# Fitting a nanobody to a Cellulophaga HPt domain

The target is an HPt domain-containing protein from Cellulophaga. The site is mostly helical, with a few loop residues, and mixes hydrophobic side chains with charged and polar ones.

Target sequence: MEQPNLNYVNTLADGNQEFLNEFIAIIKKEFPGEVQTYSTGVNTKDHIATADIVHKLKHKFNILGLEKAYGLAVTYEDELREGNFKLDSEFKQILDKITSYLKTI

The binder is a nanobody of 119 residues, starting from: QVQLVESGGGLVQAGGSLRLSCTASGRTSDIFYMAWFRQAPGKEREFLATVFMDFSFKYYMDSVKGRFTISRDKGKNTVYLQMDSLKPEDTAVYYCTAVLLGLRKEVYWGQGTQVTVSS

This is the structural model for those sequences.
């Protein structure tokens, strides 16, 4: 079972602490609103808006080292553009895991 | 594949300004971030600034912070580097890069554009 981590963010920062701190802060600042946008898209059955926010969220999965979650999000984004919400439950579990992780950093 | 074309380089007097452009084509929706680097003769390639496509995050190295501004044009897949208060030490070939993150990292570079700042 994969766990969120900062390995890739640290690689991007390459020892630059200001870069690292600022990038982490942006992830923590943006993620809650992106989760809310996702929830709204699902609740209103707006499959295009939901796909658009999944596109943004999958990049946060990737930067947080969640390779399997990234792959699921790629599939889910394509399905959402066709109106298919079948992966919602699994996607929400990933969002909850990230929410909990971001509290620890 | 992603192709990057830089433009806007040239000769300018110290204290002057230039605006570099980098236009991406190909798999541009997969671009994770774009960045500017430069390389002066006999020096190592130096990172300058970056902008991320799906984050509200830009970052500048101290050597150019306050003088250079990175920006992008929504819908045209173009990233700009506005360079103000240019100094002779800014003379270099400036390179645009694009990084895609998927199952593996892909890095693309432009061919570079020469900037020469005369004293």
């Amino acid at each position: 079972m994969e766990q969120p981590n900062l390995n890739y963010v640290n690689t991007l920062a390459d020892g630059n602490q200001e870069f690292l701190n600022e990038f982490i802060a942006i992830i923590k600042k943006e993620f809650p609103g992106e989760v809310q946008t996702y929830s709204t898209g699902v609740n209103t059955k707006d499959h295009i808006a939901t796909a658009d926010i999944v596109h943004k969220l999958k990049h946060k999965f990737n930067i947080l080292g969640l390779e399997k979650a990234y792959g699921l999000a790629v599939t889910y984004e394509d399905e959402l553009r066709e109106g298919n919400f079948k992966l919602d439950s699994e996607f929400k579990q990933i969002l909850d895991k990230i929410t909990s992780y971001l509290k620890t950093i | 594949q992603v192709q990057l074309v830089e433009s806007g380089g040239g000769l300018v007097q110290a204290g002057g300004s230039l605006r570099l452009s980098c236009t991406a084509s190909g798999r541009t929706s997969d671009i994770f971030y774009m960045a500017w680097f430069r390389q002066a003769p006999g020096k190592e390639r130096e990172f300058l600034a970056t902008v991320f496509m799906d984050f509200s995050f830009k970052y500048y190295m101290d050597s150019v912070k306050g003088r250079f501004t990175i920006s992008r044009d929504k819908g045209k897949n173009t990233v700009y580097l506005q360079m103000d208060s240019l100094k002779p030490e800014d003379t270099a070939v400036y390179y645009c890069t694009a990084v895609l993150l998927g199952l593996r990292k892909e890095v693309y570079w432009g061919q570079g554009t020469q900037v020469t700042v005369s004293s």

Both chains are numbered sequentially, without an antibody numbering scheme. All structures and binding outcomes here are computed, and none has been measured. Each step makes substitutions in the binder and is compared with the template, the best design up to that point.

## CDR2 and the helix around target F23

The first step is F57L. Binder F57, in CDR2, lies against target F19, E22, F23 and I26. Per the model, binding moves downward, so the starting design remains the template. Leucine keeps these contacts except for target I26, which binder F55 picks up. A broad ring probably covers this stretch of helix better than a smaller, branched side chain.

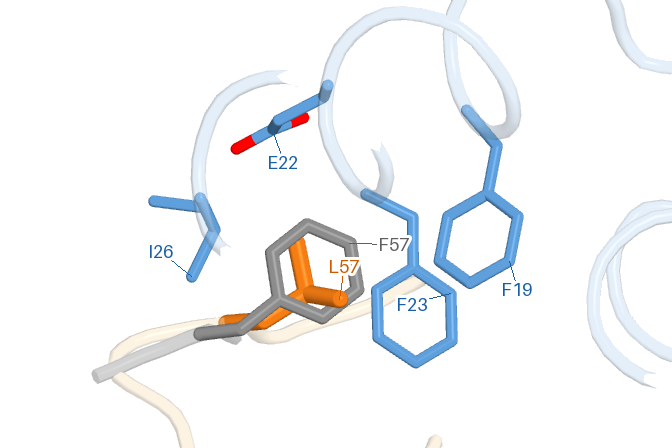
F57L beside target F19, E22, F23 and I26, with the old side chain gray, the new one orange and target residues blue. In every panel, a dashed line is a polar contact in that particular model; a bond that most other predictions lack is treated as absent in the text.

Next is Y59W, also in CDR2. The tyrosine hydrogen-bonds to target N16 and rests on E18 and F19. The substitution raises predicted affinity and enters the template. Tryptophan gives up the hydrogen bond but keeps the packing and extends it to target E22, so its larger surface may more than repay the loss.

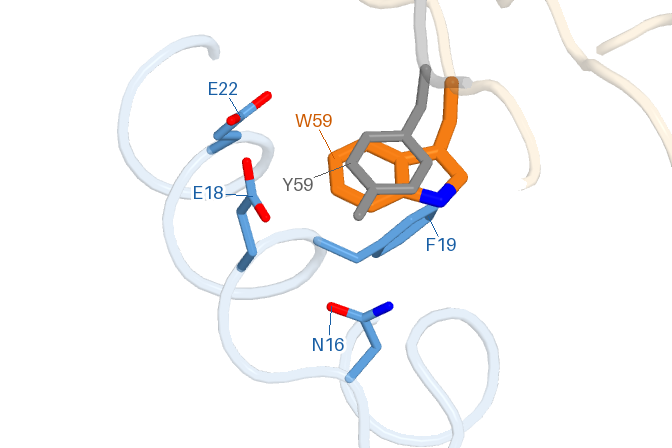
Y59W with target N16, E18, F19 and E22.

F55Y adds a hydroxyl to a CDR2 ring that touches target F23, I27, H59, K60 and I63. In the model, the binder appears to bind far less tightly, and the substitution is dropped. Tyrosine keeps target K60 and I63 but otherwise shifts to I26 and E30, while binder S56 loses a hydrogen bond to target E30. The likely trouble is fitting a longer, polar-tipped ring into a largely hydrophobic spot.

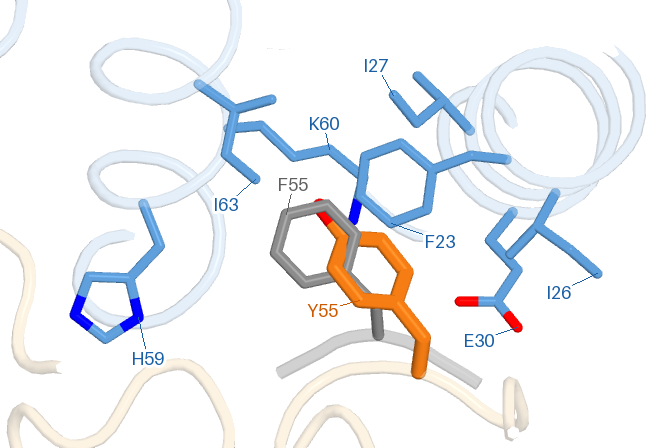
F55Y among target F23, I26, I27, E30, H59, K60 and I63.

F52W+F57L changes two CDR2 rings. Binder F52 touches target L12 and F23, while F57 spans F19, E22, F23 and I26. This variant is predicted to bind far worse and is set aside. W52 trades target L12 for F19, and L57 holds only E22 and F23. F57L was already unfavorable alone, and the bulky tryptophan may compound that by crowding its neighbor.

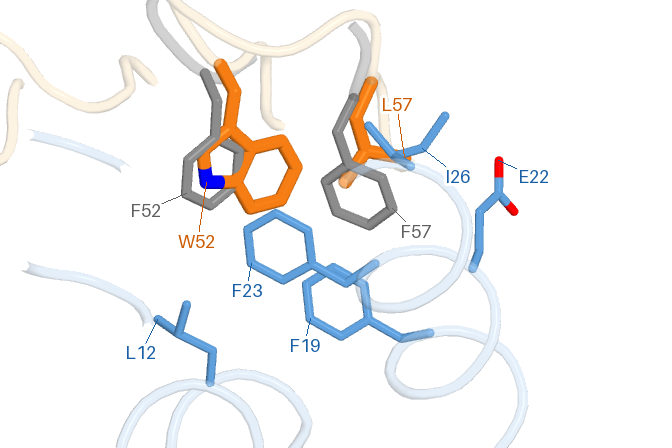
F52W+F57L with target L12, F19, E22, F23 and I26.

## Where the three loops meet the target

F32D+W59Y+L101F involves every CDR. Binder F32 sits on target H59 and I63, W59 covers E18, F19 and E22, and L101 touches Y8 while its backbone hydrogen-bonds to N62. For predicted binding, the combination is detrimental, and the template stands.

D32 exchanges its packing for a hydrogen bond to target Y8. Y59 regains the bond to target N16 but packs only on F19, and F101 settles on H59, N62 and Y70. Placing a charge beside target I63 may be costly, though undoing the earlier tryptophan gain could also account for the decline.

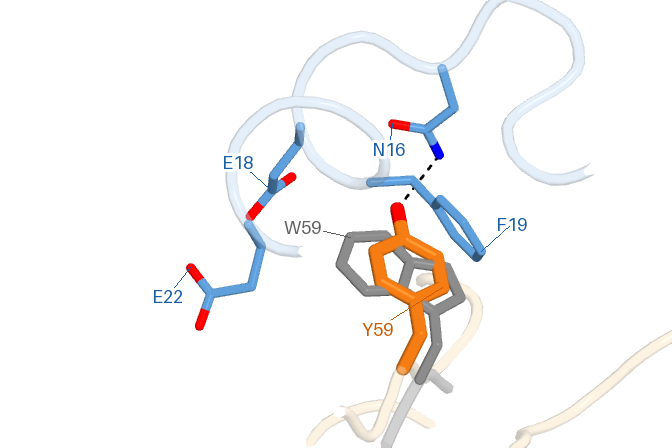
W59Y, one of this step's substitutions, with target N16, E18, F19 and E22.

F32L+F55I+W59Y replaces the same F32 and W59, along with F55, the ring touching target F23, I27, H59, K60 and I63. The variant is expected to surpass the template in binding, and it becomes the new one.

L32 keeps target H59, I55 keeps H59 and K60, and Y59 bonds to N16 while covering E18, F19 and E22. In CDR3, binder L101 moves from target Y8 to H59 and Y70, and the backbone of binder G102 bonds to target N62. Smaller hydrophobic side chains may let the loops seat better, although no single substitution can take the credit.

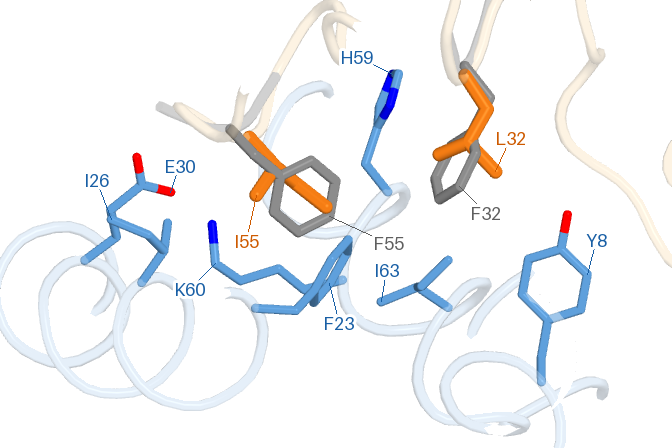
F32L+F55I near target Y8, F23, I26, E30, H59, K60 and I63.

F52Y+L103F pairs a CDR2 position that now touches only target F23 with a CDR3 leucine that touches only target E67. Per the model, binding moves upward, and both substitutions join the template.

Y52 stays on target F23, while F103 spreads across Y8, N62, G65, L66, E67 and Y70. Binder L32 also gains target Y8 and I63, and binder I55 gains F23, though binder K105 loses its contacts with Y8 and N62. The ring lying against the target's G65–L66 loop is the most plausible source of the gain, but it was not tested without F52Y.

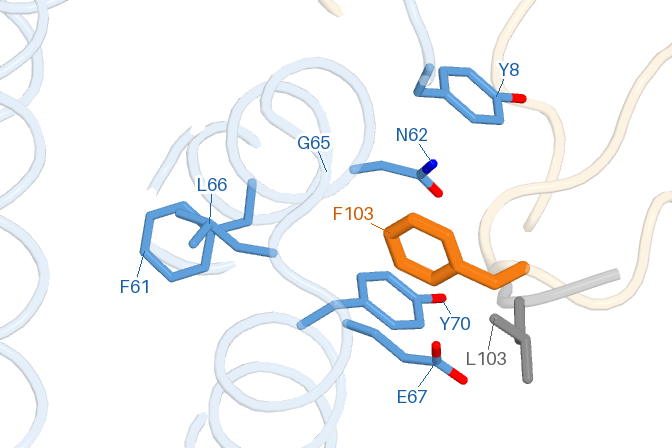
L103F with target Y8, F61, N62, G65, L66, E67 and Y70.

## CDR2, from target H59 to N16

In M53W+D54E+V107E, binder M53 only grazes target H59, D54 packs on K56 and H59 and hydrogen-bonds to the latter, and V107 has no lasting contact. Predicted affinity stays near baseline, so the template is kept. W53 and E107 remain peripheral. E54 loses the hydrogen bond but adds packing on target H55, possibly an even trade.

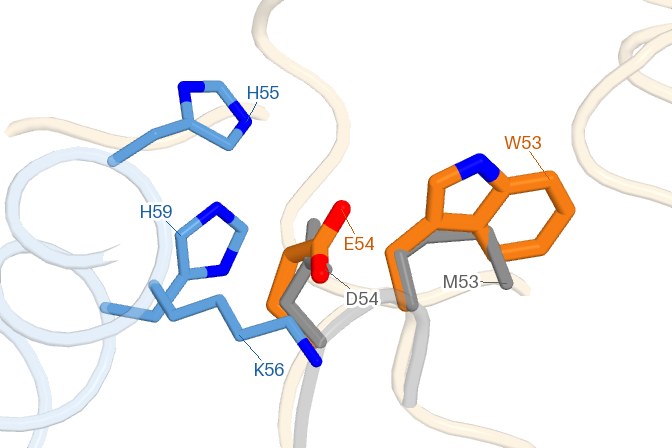
M53W+D54E beside target H55, K56 and H59.

I55T alters the isoleucine that rests on target F23, H59 and K60. With it, the modelled binder appears to bind less tightly, and isoleucine stays. Threonine retains only target F23. It is branched like isoleucine but smaller and more polar, so together with F55Y this suggests that the position prefers a wholly nonpolar side chain.

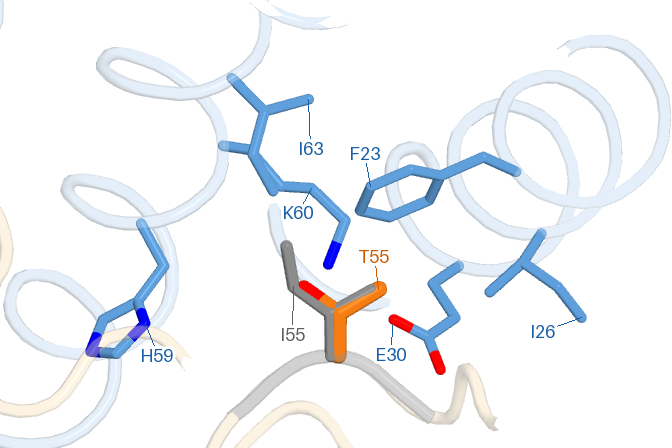
I55T with target F23, I26, E30, H59, K60 and I63.

Y52R+F57Y+Y59Q changes a row of aromatics. Binder Y52 touches target F23, F57 spans F19, E22, F23 and I26, and Y59 covers N16, E18, F19 and E22, hydrogen-bonding to N16 and E18. The variant is predicted to bind far worse and is discarded. It yields no reliable bound structure, so its contacts cannot be read. Making the whole row more polar plausibly leaves the target's phenylalanines without suitable partners.

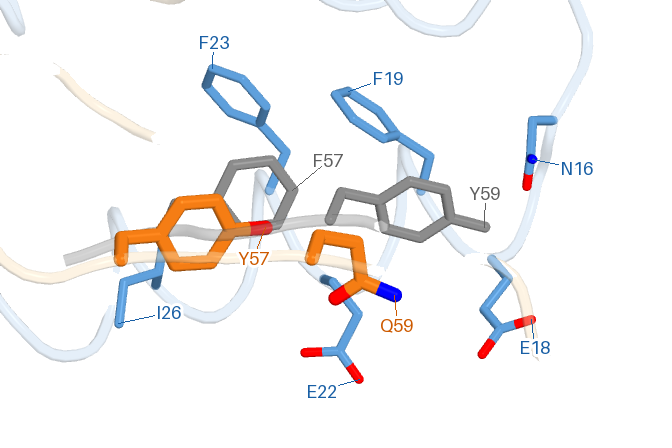
F57Y and Y59Q with target N16, E18, F19, E22, F23 and I26.

I31L+S56Y+Y59N again replaces that well-connected Y59. It also changes binder I31, which just brushes target H59, and S56, which hydrogen-bonds to target E30 through both backbone and side chain. The set is detrimental to computed binding and is not kept. L31 remains marginal, Y56 keeps only the backbone bond, and N59 touches only target F19. Lost coverage at position 59 is a likely cause, with the missing serine bond another candidate.

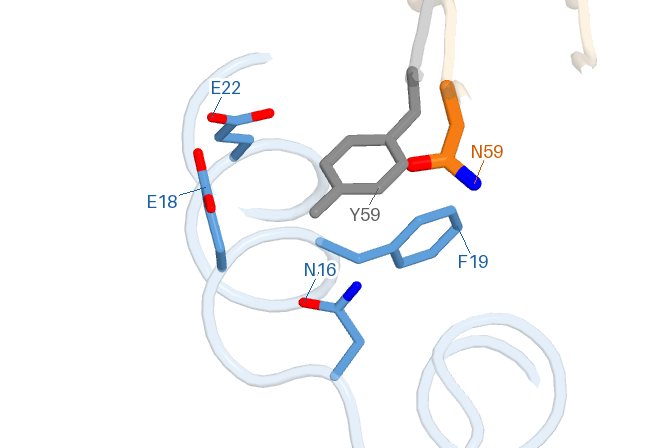
Y59N near target N16, E18, F19 and E22.

## Around target N62, E30 and I26

F103Y adds a hydroxyl to the CDR3 ring lying on target Y8, N62, G65, L66, E67 and Y70. The variant is expected to fall short of the template, which keeps phenylalanine. Tyrosine touches only target E67, as the original leucine did. The spot seems to suit a flat ring while leaving little accommodation for a polar tip.

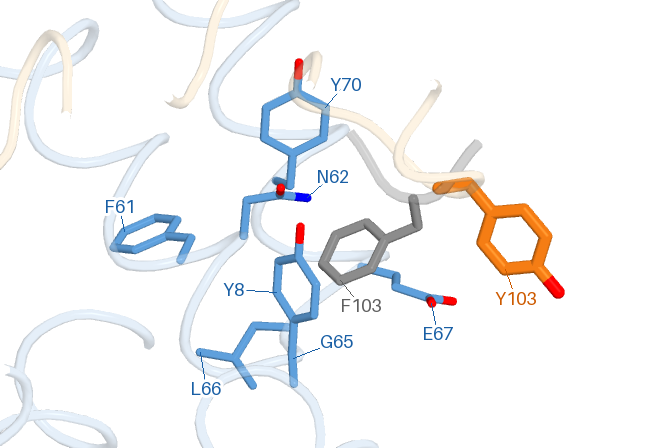
F103Y with target Y8, F61, N62, G65, L66, E67 and Y70.

D54E+S56P changes two hydrogen-bonding residues in CDR2, with D54 bound to target H59 and packed on K56, and S56 bound to target E30. Per the model, binding moves neither clearly up nor down, and the template stays. E54 again swaps its bond for contact with target H55. Proline has no backbone NH or hydroxyl to donate, but it packs on target I26 and E30, which may compensate.

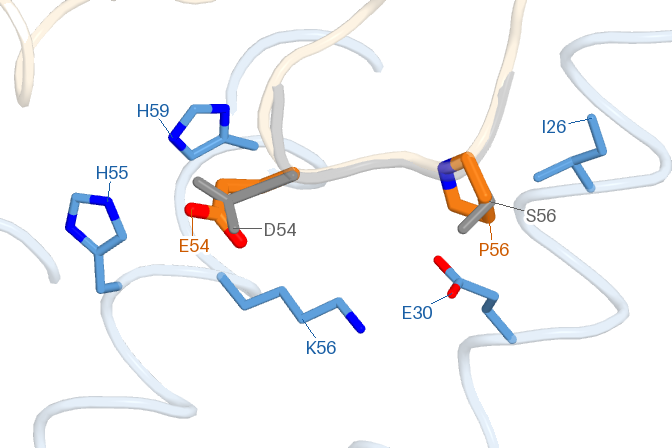
D54E+S56P with target I26, E30, H55, K56 and H59.

In T50M+L101N, binder T50 in CDR2 hardly reaches target F19, while L101 sits on H59, N62 and Y70. The pair sharply lowers predicted affinity and is left behind. M50 now packs on target F19, but N101 keeps only a glancing contact with N62. Binder I55 also loses target H59, and binder Y59 loses its bond to E18. Removing the leucine's hydrophobic surface is a likely cause, though the methionine may disturb CDR2 too.

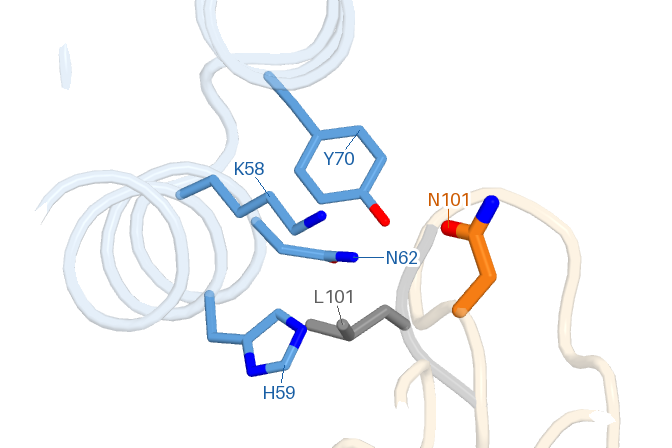
L101N beside target K58, H59, N62 and Y70.

S29P+F57Y combines a CDR1 serine that skims target H55 with the ring spanning target F19, E22, F23 and I26. In the prediction, the binder appears to bind less tightly, so neither is adopted. P29 makes no lasting contact. Y57 gains a hydrogen bond to target E22 but loses I26, while binder Y59 loses its bond to E18. The loss of target I26 echoes F57L, although the proline could also contribute.

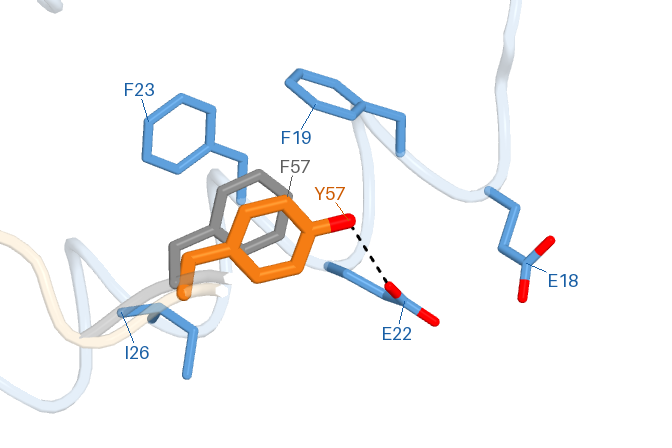
F57Y with target E18, F19, E22, F23 and I26.

## CDR1 and its neighboring loops

L32K+S56G replaces the leucine on target Y8, H59 and I63 and the serine bonded to target E30. This variant is predicted to bind far worse and is dropped. The model cannot place it with confidence, so any explanation is tentative. Lysine would bring a charge into a hydrophobic contact, and glycine could loosen CDR2.

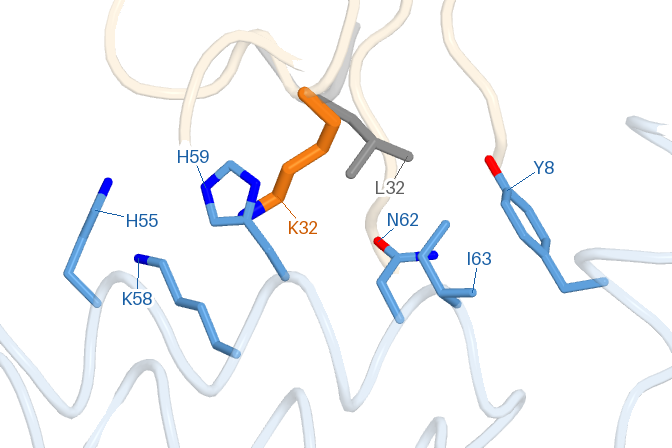
L32K, with the variant laid onto the template's pose, near target Y8, H55, K58, H59, N62 and I63.

E106K reverses the charge of a CDR3 residue with no persistent target contact. For computed binding it is essentially neutral, and the template is unchanged. The lysine makes no steady contact either, which probably explains the indifference. Binder F103 loses target Y8 without evident cost.

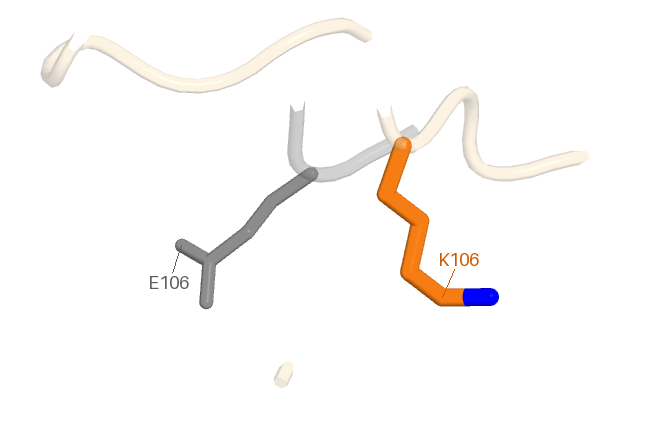
E106K, with no target residue close enough to be drawn.

L32F+Y52S changes the leucine on target Y8, H59 and I63 and the tyrosine on target F23. The variant is expected to fall far short of the template and is not kept. S52 loses steady contact, F32 shifts to target F23 and I63, and binder I55 slides from target H59 and K60 toward I26 and I27. Removing one ring and adding another nearby seems to pull the packing out of register.

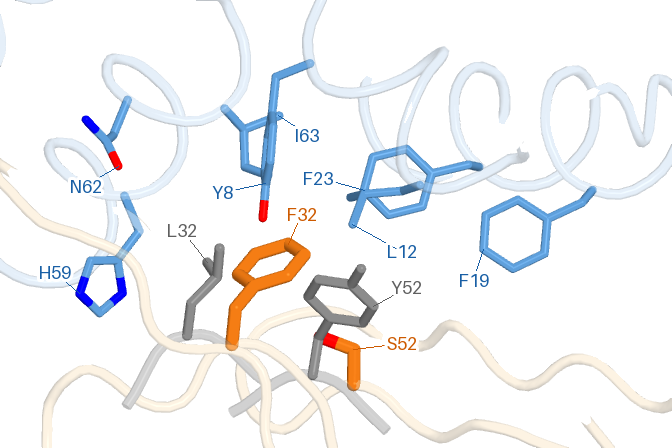
L32F+Y52S with target Y8, L12, F19, F23, H59, N62 and I63.

## What this target wants

The best design is the template from the F52Y+L103F step. It carries F32L+F52Y+F55I+L103F relative to the start, has a confidently modelled interface and is predicted to bind far better.

Its sequence is: QVQLVESGGGLVQAGGSLRLSCTASGRTSDILYMAWFRQAPGKEREFLATVYMDISFKYYMDSVKGRFTISRDKGKNTVYLQMDSLKPEDTAVYYCTAVLLGFRKEVYWGQGTQVTVSS

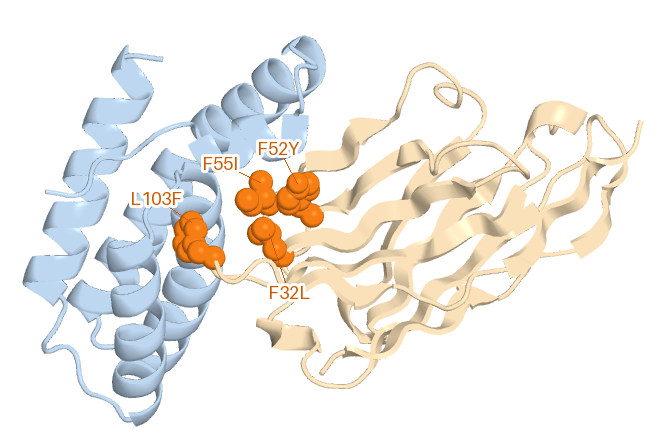
The whole final complex, with the target pale blue, the binder pale orange and side chains that differ from the start as orange spheres.

The predictions favor an aromatic row in CDR2 along the helix bearing target F19 and F23. That means tyrosine or phenylalanine at binder position 52, phenylalanine at 57 to reach target I26, and tyrosine or tryptophan at 59. Around target H59, they favor medium-sized hydrophobic side chains: leucine at binder position 32, isoleucine at 55 and leucine at 101, though these were chosen or tested largely in combination. At binder position 103, they favor phenylalanine against the target's G65–L66 loop.

Polar contacts complete the modelled interface, including binder K65 with target E18 and the binder G102 backbone with target N62. Binder D54 and S56 also form hydrogen bonds, but these appear replaceable when packing takes over. Peripheral positions 53, 106 and 107 tolerate the substitutions tried.

The clearest things to avoid, in these predictions, are hydroxyl groups at binder positions 55 and 103 and shrinking F57 to leucine. Combined substitutions also argue against a charge at 32, and against small or strongly polar replacements at 52, 59 and 101.